The target is a MarR family transcriptional regulator from a Chloroflexota bacterium, and the binder is a nanobody; both chains are numbered sequentially as shown.

Target sequence: MPGQMYDPAIQRAVLEKLARWRQLPEGDLIGMLSPVERLRYRPEALDDLEWDGLIVARDAGDERVVSITEAGEAWLRQRGGIQSEGGGAA

Starting nanobody: QVQLQESGGGLVQAGGSLRLSCAASGSGNILSLVTWYRQAPGKQREWVATMNRRGEEFYASSVEGRFTLSRDNAKNTVYLQMNSLKPEDTAVYYCNLAYRGTEYWGQGTQVTVSS

Folding the sequences together gives this model.
């Protein structure tokens, strides 16, 4: 179970935004989180997701640009298939 | 510094099996995030499967249930067991290793599935 030591709700929220928008600077990603999610957000969430292979993060000057991987999309289908942002399946 | 070598491809009849290997050269435990892709002539590269450092496995819908990843850390090798092969699986298969911020690619191994 990825993120046992991490906040799974934030990891899911991050992956959902990236699945919709494909690639975002970290600042934009944070801005798309709900107010509650932003209060819980820590930069380590991206490190954990990248370590698990669910995103790729690249430095672009002073902030990271983050993209979801196909494995990250598969993670959402397998564990979060009932979230229906963008008209998801089953 | 890291080099990847795919092997195990070949010609096989539909319904058959092959096991691909992706061997990483280098010292120490360098297997991290390993991804298999494939590319058929005239088509875009397609994601097939990913194994992460935790050993979690993710598969494309087109191969799930037929393909299985495994790894041997002592040999720095990841395997892709491909069962119930179909002509649609015909492609050059590439492994990709993401290790310490760098991606490494193998040269590819041809898989041809005849009817």
């Amino acid at each position: 179970m990825p993120g046992q030591m991490y906040d799974p709700a934030i990891q899911r929220a991050v992956l959902e935004k990236l699945a919709r928008w494909r690639q975002l600077p970290e600042g934009d990603l944070i801005g798309m989180l709900s107010p509650v999610e932003r209060l819980r957000y820590r930069p380590e969430a991206l490190d954990d997701l990248e370590w698990d292979g669910l995103i790729v993060a690249r430095d672009a000057g002073d902030e990271r640009v983050v993209s979801i991987t196909e494995a990250g999309e598969a993670w959402l289908r397998q564990r979060g298939g009932i979230q229906s942002e963008g008209g998801g399946a089953a | 510094q890291v080099q990847l070598q795919e092997s195990g491809g070949g010609l096989v009849q539909a319904g058959g099996s092959l096991r691909l290997s992706c061997a990483a050269s280098g010292s120490g435990n360098i297997l991290s995030l390993v991804t298999w892709y494939r590319q058929a002539p005239g088509k875009q590269r397609e994601w097939v499967a990913t194994m992460n450092r935790r050993g979690e496995e993710f598969y494309a819908s087109s191969v799930e249930g037929r393909f299985t990843l495994s790894r041997d850390n002592a040999k720095n090798t990841v395997y892709l067991q491909m069962n119930s092969l179909k002509p649609e699986d015909t492609a050059v298969y590439y492994c990709n290793l993401a290790y310490r911020g760098t991606e490494y690619w193998g040269q590819g191994t041809q898989v041809t599935v005849s009817s």

Every structure and every effect described here is computed by a model, and none has been tested at the bench.

Carrying p.Arg53Ile, the complex with the target appears less stable than the starting design, the first parent, in the model. Residue 53 sits in the nanobody's CDR2, where Arg53 lies against the target's Trp51. Ile53 still reaches that tryptophan, so the contacts alone do not explain the drop. The parent is unchanged.

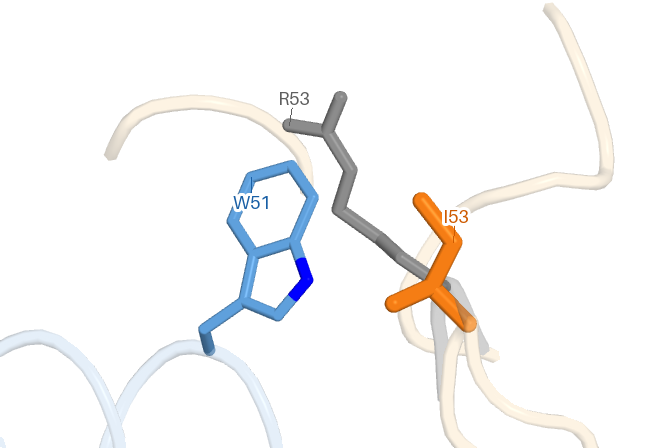
Close-up of p.Arg53Ile beside the target's Trp51, with the old side chain in gray, the new one in orange and the target in blue. In every panel, a dashed line is a polar contact in that particular model; some don't hold up in repeat predictions, and the text doesn't count them.

Per the model, binding after p.Glu56Ser, relative to the parent, moves downward. In CDR2, Glu56 forms a salt bridge with the target's Arg79, although it also sits near the like-charged Asp52. With Ser56 the model no longer places the binder with confidence. Serine has no charge to offer Arg79, and losing that attraction probably costs more than easing the repulsion from Asp52 gains. The parent stays in place.

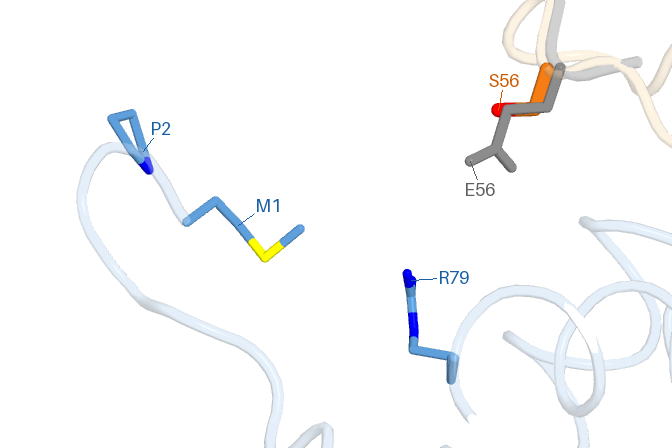
Close-up of p.Glu56Ser, with Met1, Pro2 and Arg79 of the target.

Note on p.Leu33Phe/p.Glu56Met/p.Tyr99Leu: predicted binding goes down, and by a large margin. In the parent, Leu33 in CDR1 rests on the target's Gly53, Glu56 pairs with Arg79, and Tyr99 in CDR3 has no steady contact with the target. The variant has no reliable placement. Methionine cannot replace the charge of Glu56, and phenylalanine is bulkier than leucine beside Gly53; either could contribute, but the three substitutions are not separated. The parent is kept.

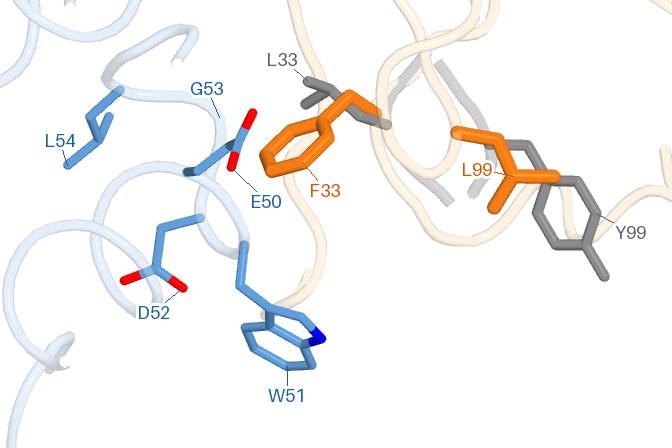
Close-up of p.Leu33Phe and p.Tyr99Leu, laid onto the earlier design's pose, with Glu50, Trp51, Asp52, Gly53 and Leu54 of the target.

Here is the call for p.Glu56Trp/p.Tyr59Phe/p.Gly101Arg: predicted binding is up. Trp56 gives up the salt bridge with Arg79 and stacks its bulk against the target's Trp75 instead. Phe59, also in CDR2, keeps only the marginal contact with Arg77 that Tyr59 had. In CDR3, Gly101 touches nothing steadily, whereas Arg101 forms a salt bridge with the target's Glu50, despite lying near the like-charged Arg64. The new aromatic contact and the new charge pair are both plausible sources of the gain, but nothing here isolates them. This variant becomes the parent.

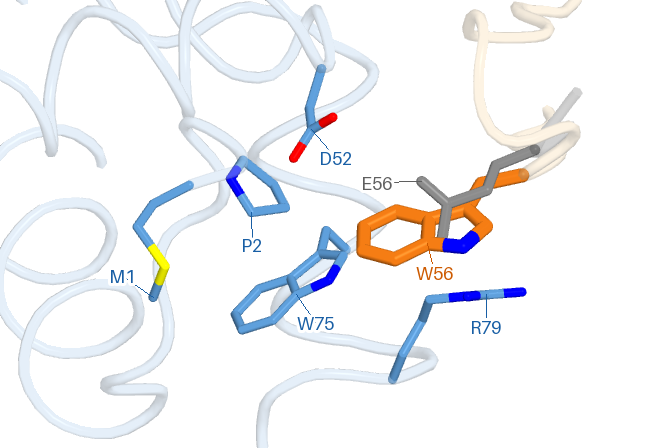
Close-up of p.Glu56Trp, with Met1, Pro2, Asp52, Trp75 and Arg79 of the target.

Carrying p.Leu33Tyr/p.Arg54Thr/p.Trp56Glu, the complex with the target appears far less stable than the parent in the model. Arg54, in CDR2, holds a salt bridge with the target's Asp52, Leu33 covers Gly53, and Trp56 lies on Trp75. None of these contacts can be read confidently in the variant. Threonine is uncharged and cannot pair with Asp52, which may be part of the problem, though the three changes arrive together. The parent carries over.

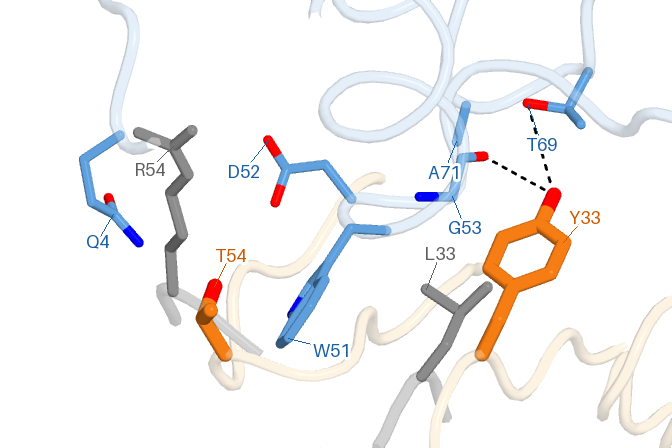
Close-up of p.Leu33Tyr and p.Arg54Thr, with Gln4, Trp51, Asp52, Gly53, Thr69 and Ala71 of the target.

Per the model, binding after p.Phe58Pro, relative to the parent, moves sharply downward. Phe58 is a CDR2 residue buried among the target's Leu54, Ala71, Ala74 and Trp75, a largely greasy surface. Pro58 leaves the model without a dependable pose. Proline is smaller and not aromatic, so it probably cannot fill the same space. The substitution is dropped.

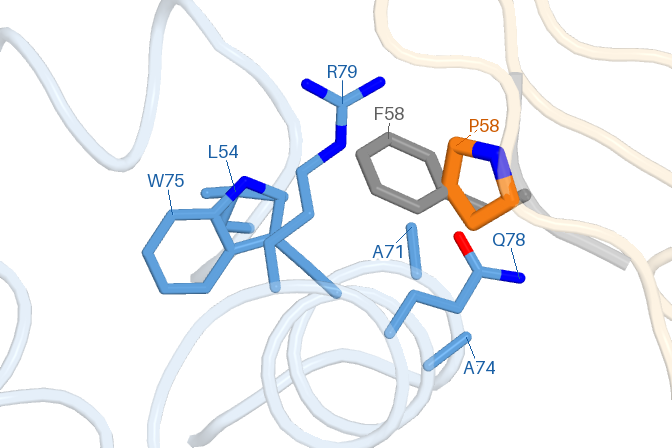
Close-up of p.Phe58Pro, with Leu54, Ala71, Ala74, Trp75, Gln78 and Arg79 of the target.

Note on p.Asn52Ile: predicted binding goes down, again by a wide margin. Asn52, in CDR2, lies against the target's Asp52, and its side chain hydrogen-bonds to that residue's backbone. With Ile52 the binding pose becomes uncertain. Isoleucine's side chain cannot hydrogen-bond, so a likely reason is that a polar partner is lost beside a charged residue. The parent remains as it was.

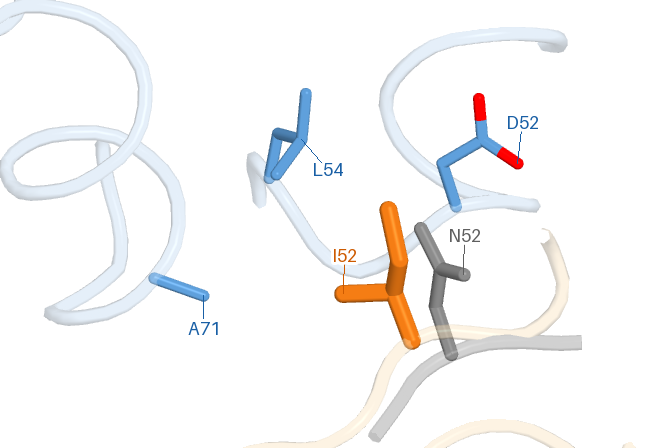
Close-up of p.Asn52Ile, with Asp52, Leu54 and Ala71 of the target.

Here is the call for p.Leu33Thr/p.Arg53Tyr/p.Arg54His: predicted binding is far down. Before the change, Leu33 sits on Gly53, Arg53 on Trp51, and Arg54 pairs with Asp52 of the target. Afterwards the model cannot settle on an arrangement. Histidine carries a positive charge less reliably than arginine, which may weaken the pairing with Asp52, but the combination hides each residue's share. The parent is retained.

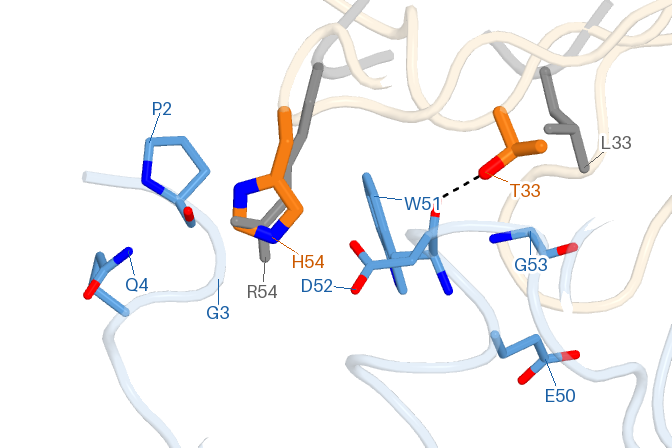
Close-up of p.Leu33Thr and p.Arg54His, with Pro2, Gly3, Gln4, Glu50, Trp51, Asp52 and Gly53 of the target.

Carrying p.Leu33Tyr/p.Trp56Ile/p.Arg101Lys, the complex with the target appears much less stable than the parent in the model. Lys101 keeps the positive charge that Arg101 directs at Glu50, while Ile56 removes the aromatic ring that rests on Trp75, and Tyr33 puts a larger, more polar group near Gly53. The variant's own contacts are too uncertain to interpret. The changes at 33 and 56 look the more disruptive on chemistry, though this remains a guess. The parent stands.

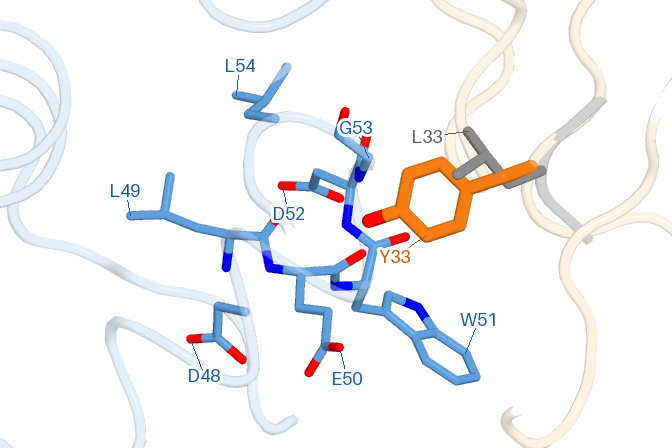
Close-up of p.Leu33Tyr, laid onto the earlier design's pose, with Asp48, Leu49, Glu50, Trp51, Asp52, Gly53 and Leu54 of the target.

Per the model, binding after p.Phe58Tyr, relative to the parent, moves steeply downward. The change adds only a hydroxyl to the ring that sits among Leu54, Ala71, Ala74 and Trp75, yet the confident pose disappears. The likely reason is that a polar group is poorly matched to this mostly nonpolar pocket. Phe58 is kept.

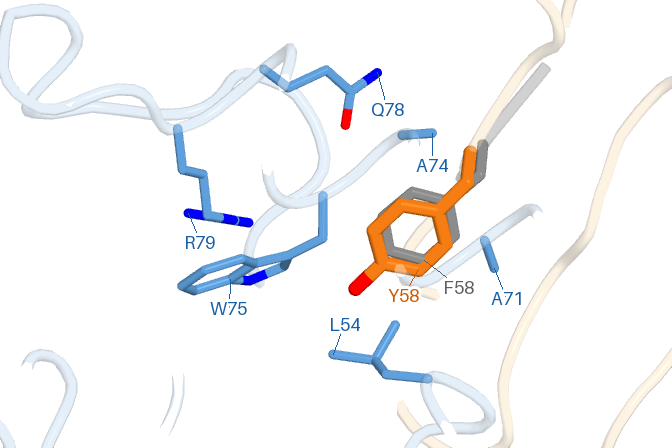
Close-up of p.Phe58Tyr, with Leu54, Ala71, Ala74, Trp75, Gln78 and Arg79 of the target.

Note on p.Phe58His: predicted binding goes down by a large amount. Histidine is still aromatic, but its ring is smaller and more polar than that of Phe58. The model gives no trustworthy placement against the target's Leu54, Ala71, Ala74 and Trp75. Being aromatic is apparently not enough here; the ring probably also has to be nonpolar. The parent is unaltered.

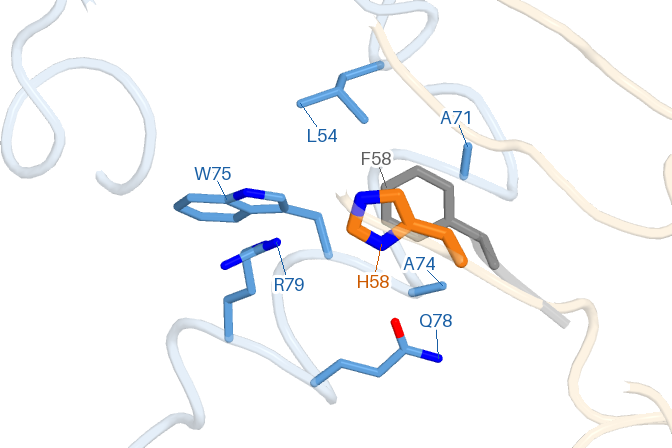
Close-up of p.Phe58His, with Leu54, Ala71, Ala74, Trp75, Gln78 and Arg79 of the target.

Here is the call for p.Arg53Glu/p.Arg54His/p.Arg101Tyr: predicted binding is far down. The binder settles in a different pose. Glu53 and His54 have no steady contact with the target, so the packing on Trp51 and the salt bridge with Asp52 are gone. Tyr101 leaves Glu50 and lies against Met32 and Pro35 instead. Glutamate would put a negative charge where the target already has Asp52, a probable penalty, but the three effects cannot be told apart. The parent holds.

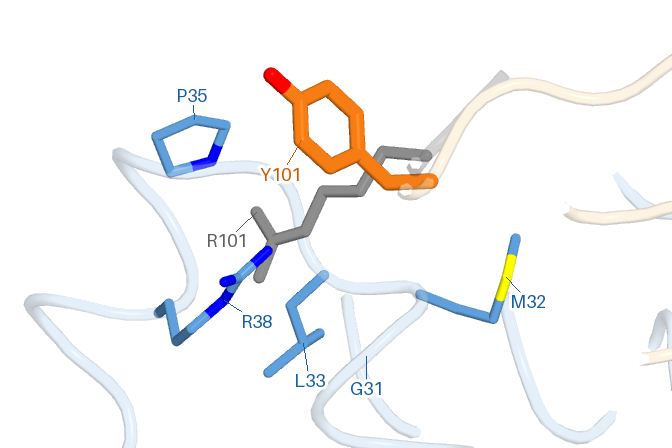
Close-up of p.Arg101Tyr, with the old binder laid onto the new pose and Gly31, Met32, Leu33, Pro35 and Arg38 of the target.

Carrying p.Phe59Ile, the complex with the target appears less stable than the parent in the model. Phe59 has only a marginal contact with the target's Arg77, while Ile59 forms a hydrogen bond to Arg77 through its own backbone. Elsewhere, Arg101 loses its salt bridge with Glu50, along with its proximity to Arg64. That lost charge pair may outweigh the new hydrogen bond, although the contacts do not show why a change at 59 should disturb 101. The variant is set aside.

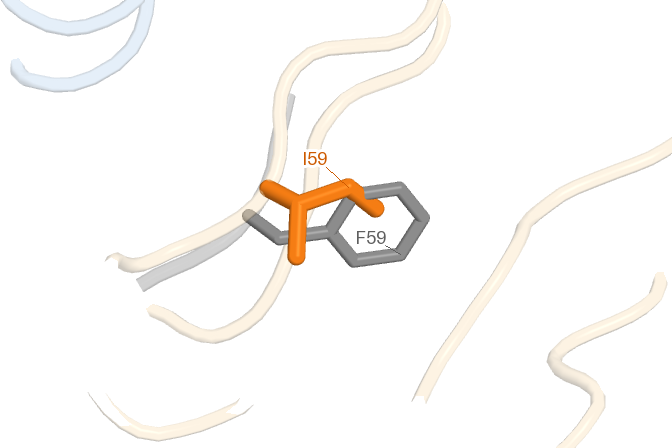
Close-up of p.Phe59Ile, with no target residue near enough to be drawn.

Per the model, binding after p.Leu33Thr/p.Arg53Lys/p.Arg54Met, relative to the parent, moves strongly downward. Lys53 preserves the charge of Arg53, but Met54 has none with which to pair with the target's Asp52, and Thr33 is smaller and more polar than the leucine resting on Gly53. No confident pose comes out. The missing charge at 54 is a reasonable suspect, not an isolated cause. The parent continues.

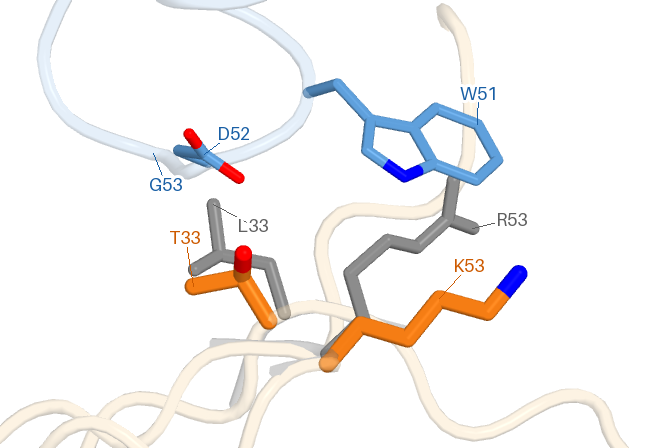
Close-up of p.Leu33Thr and p.Arg53Lys, laid onto the earlier design's pose, with Trp51, Asp52 and Gly53 of the target.

Note on p.Phe58Trp: predicted binding goes down, and markedly. Tryptophan is aromatic and largely nonpolar like Phe58, but bigger. The fit against Leu54, Ala71, Ala74 and Trp75 is no longer modelled with confidence. Excess size is the simplest explanation in a space that phenylalanine already fills. Phe58 remains in the parent.

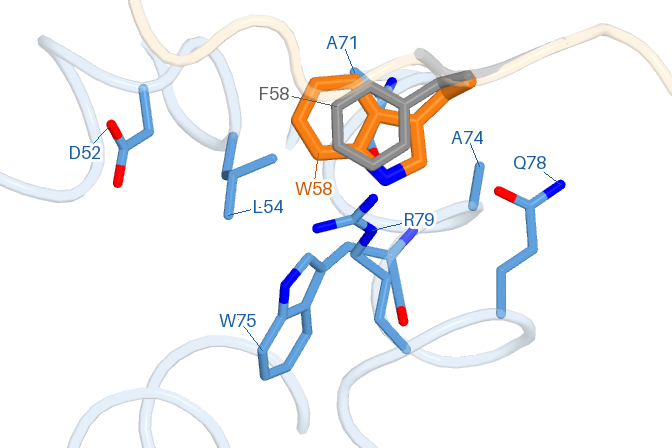
Close-up of p.Phe58Trp, laid onto the earlier design's pose, with Asp52, Leu54, Ala71, Ala74, Trp75, Gln78 and Arg79 of the target.

Here is the call for p.Arg53Ile, now made on a parent that carries Trp56, Phe59 and Arg101: predicted binding is flat. Ile53 again keeps the contact with the target's Trp51. Nearby, the side chain of Arg54 gains a hydrogen bond to the backbone of Gln4 but no longer packs on Asp52. These shifts may roughly cancel. The parent is not replaced.

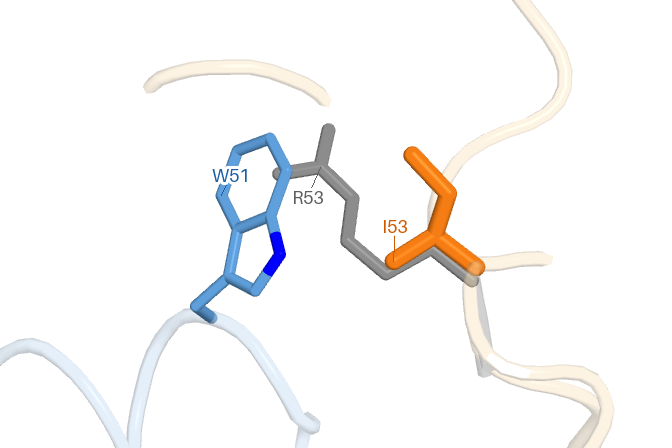
Close-up of p.Arg53Ile in the later parent, with Trp51 of the target.

Carrying p.Glu57Leu, the complex with the target appears more stable than the parent in the model. Glu57, in CDR2, only grazes the target's Gln78. Leu57 packs on Ile82 and Ser84, and its backbone hydrogen-bonds to Gln78 and to the backbone of Ile82. The pose shifts, bringing Trp56 and Phe58 onto Gly81 and giving Phe59 a backbone hydrogen bond to Gln78. Exchanging a charged side chain for a greasy one beside Ile82 probably favors this closer fit. The variant is the new parent.

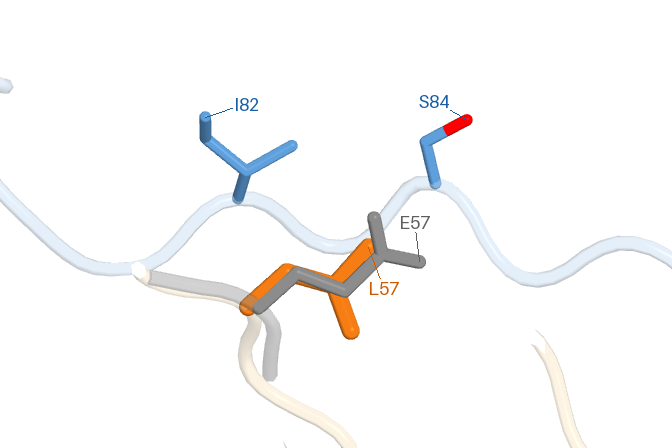
Close-up of p.Glu57Leu, with the old binder laid onto the new pose and Ile82 and Ser84 of the target.

Per the model, binding after p.Asn52Ser, relative to the parent, moves upward. Ser52 still packs on the target's Asp52, but its hydrogen bond now goes to that residue's side chain rather than its backbone. Around it, the backbone of Arg53 hydrogen-bonds to Asp52, and Arg54 packs on Gly3 and Met5. A smaller polar residue may let the loop sit better while keeping the hydrogen bond. This variant takes over as the parent.

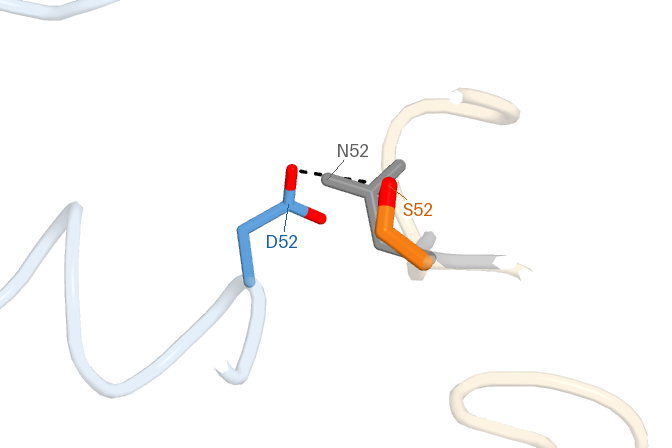
Close-up of p.Asn52Ser, with Asp52 of the target.

Note on p.Val34Ile: predicted binding stays put. Residue 34 is in CDR1 and has no steady contact with the target, either as valine or as isoleucine. A slightly larger nonpolar side chain away from the interface would be expected to matter little. The parent is kept.

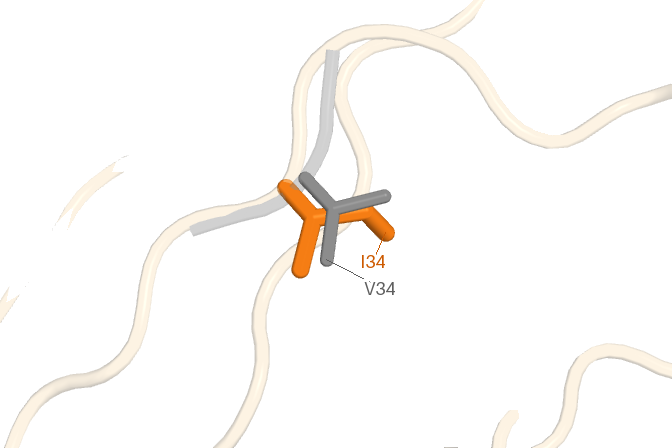
Close-up of p.Val34Ile, with no target residue near enough to be drawn.

The best design overall is therefore the parent carrying p.Asn52Ser/p.Glu56Trp/p.Glu57Leu/p.Tyr59Phe/p.Gly101Arg, predicted to bind far better than the starting nanobody.

Final nanobody: QVQLQESGGGLVQAGGSLRLSCAASGSGNILSLVTWYRQAPGKQREWVATMSRRGWLFFASSVEGRFTLSRDNAKNTVYLQMNSLKPEDTAVYYCNLAYRRTEYWGQGTQVTVSS

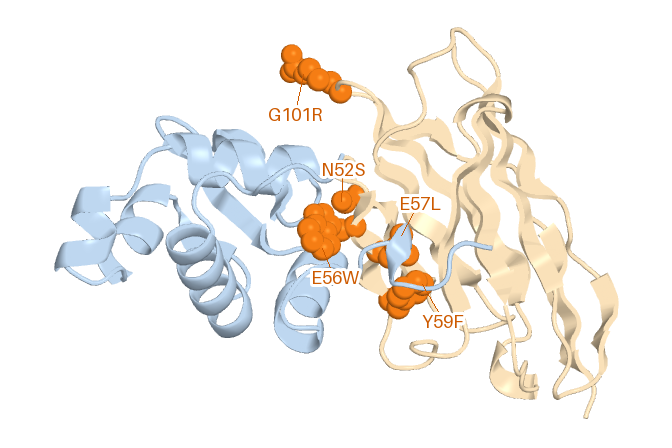
The whole final complex, with the target in pale blue, the binder in pale orange and the side chains that differ from the start as orange spheres.

What this target wants, as far as the predictions go, is a CDR2 that combines a greasy center with a polar, positively charged edge. Position 58 is the strictest: phenylalanine suits the surface of Leu54, Ala71, Ala74 and Trp75, while proline, tyrosine, histidine and tryptophan each fail alone, so the predictions favor leaving it untouched. Position 52 needs a small side chain that can hydrogen-bond to the target's Asp52; serine is preferred to asparagine, and isoleucine is to be avoided. Position 57 favors leucine, against Ile82 and Ser84.

Arginine at 54 appears valuable because it pairs with the acidic Asp48 and Asp52 in the final model. Every variant that loses it is predicted to be far worse, but always alongside other changes. The same doubt applies to Leu33 on Gly53. Position 53 is more forgiving: isoleucine costs something in the starting design and nothing clear later. At 56, serine alone is worse than glutamate, and tryptophan appears in a favorable combination whose credit is shared with positions 59 and 101. Phenylalanine at 59 is preferred to isoleucine. Arg101 has no listed contact in the final model, so its value remains open.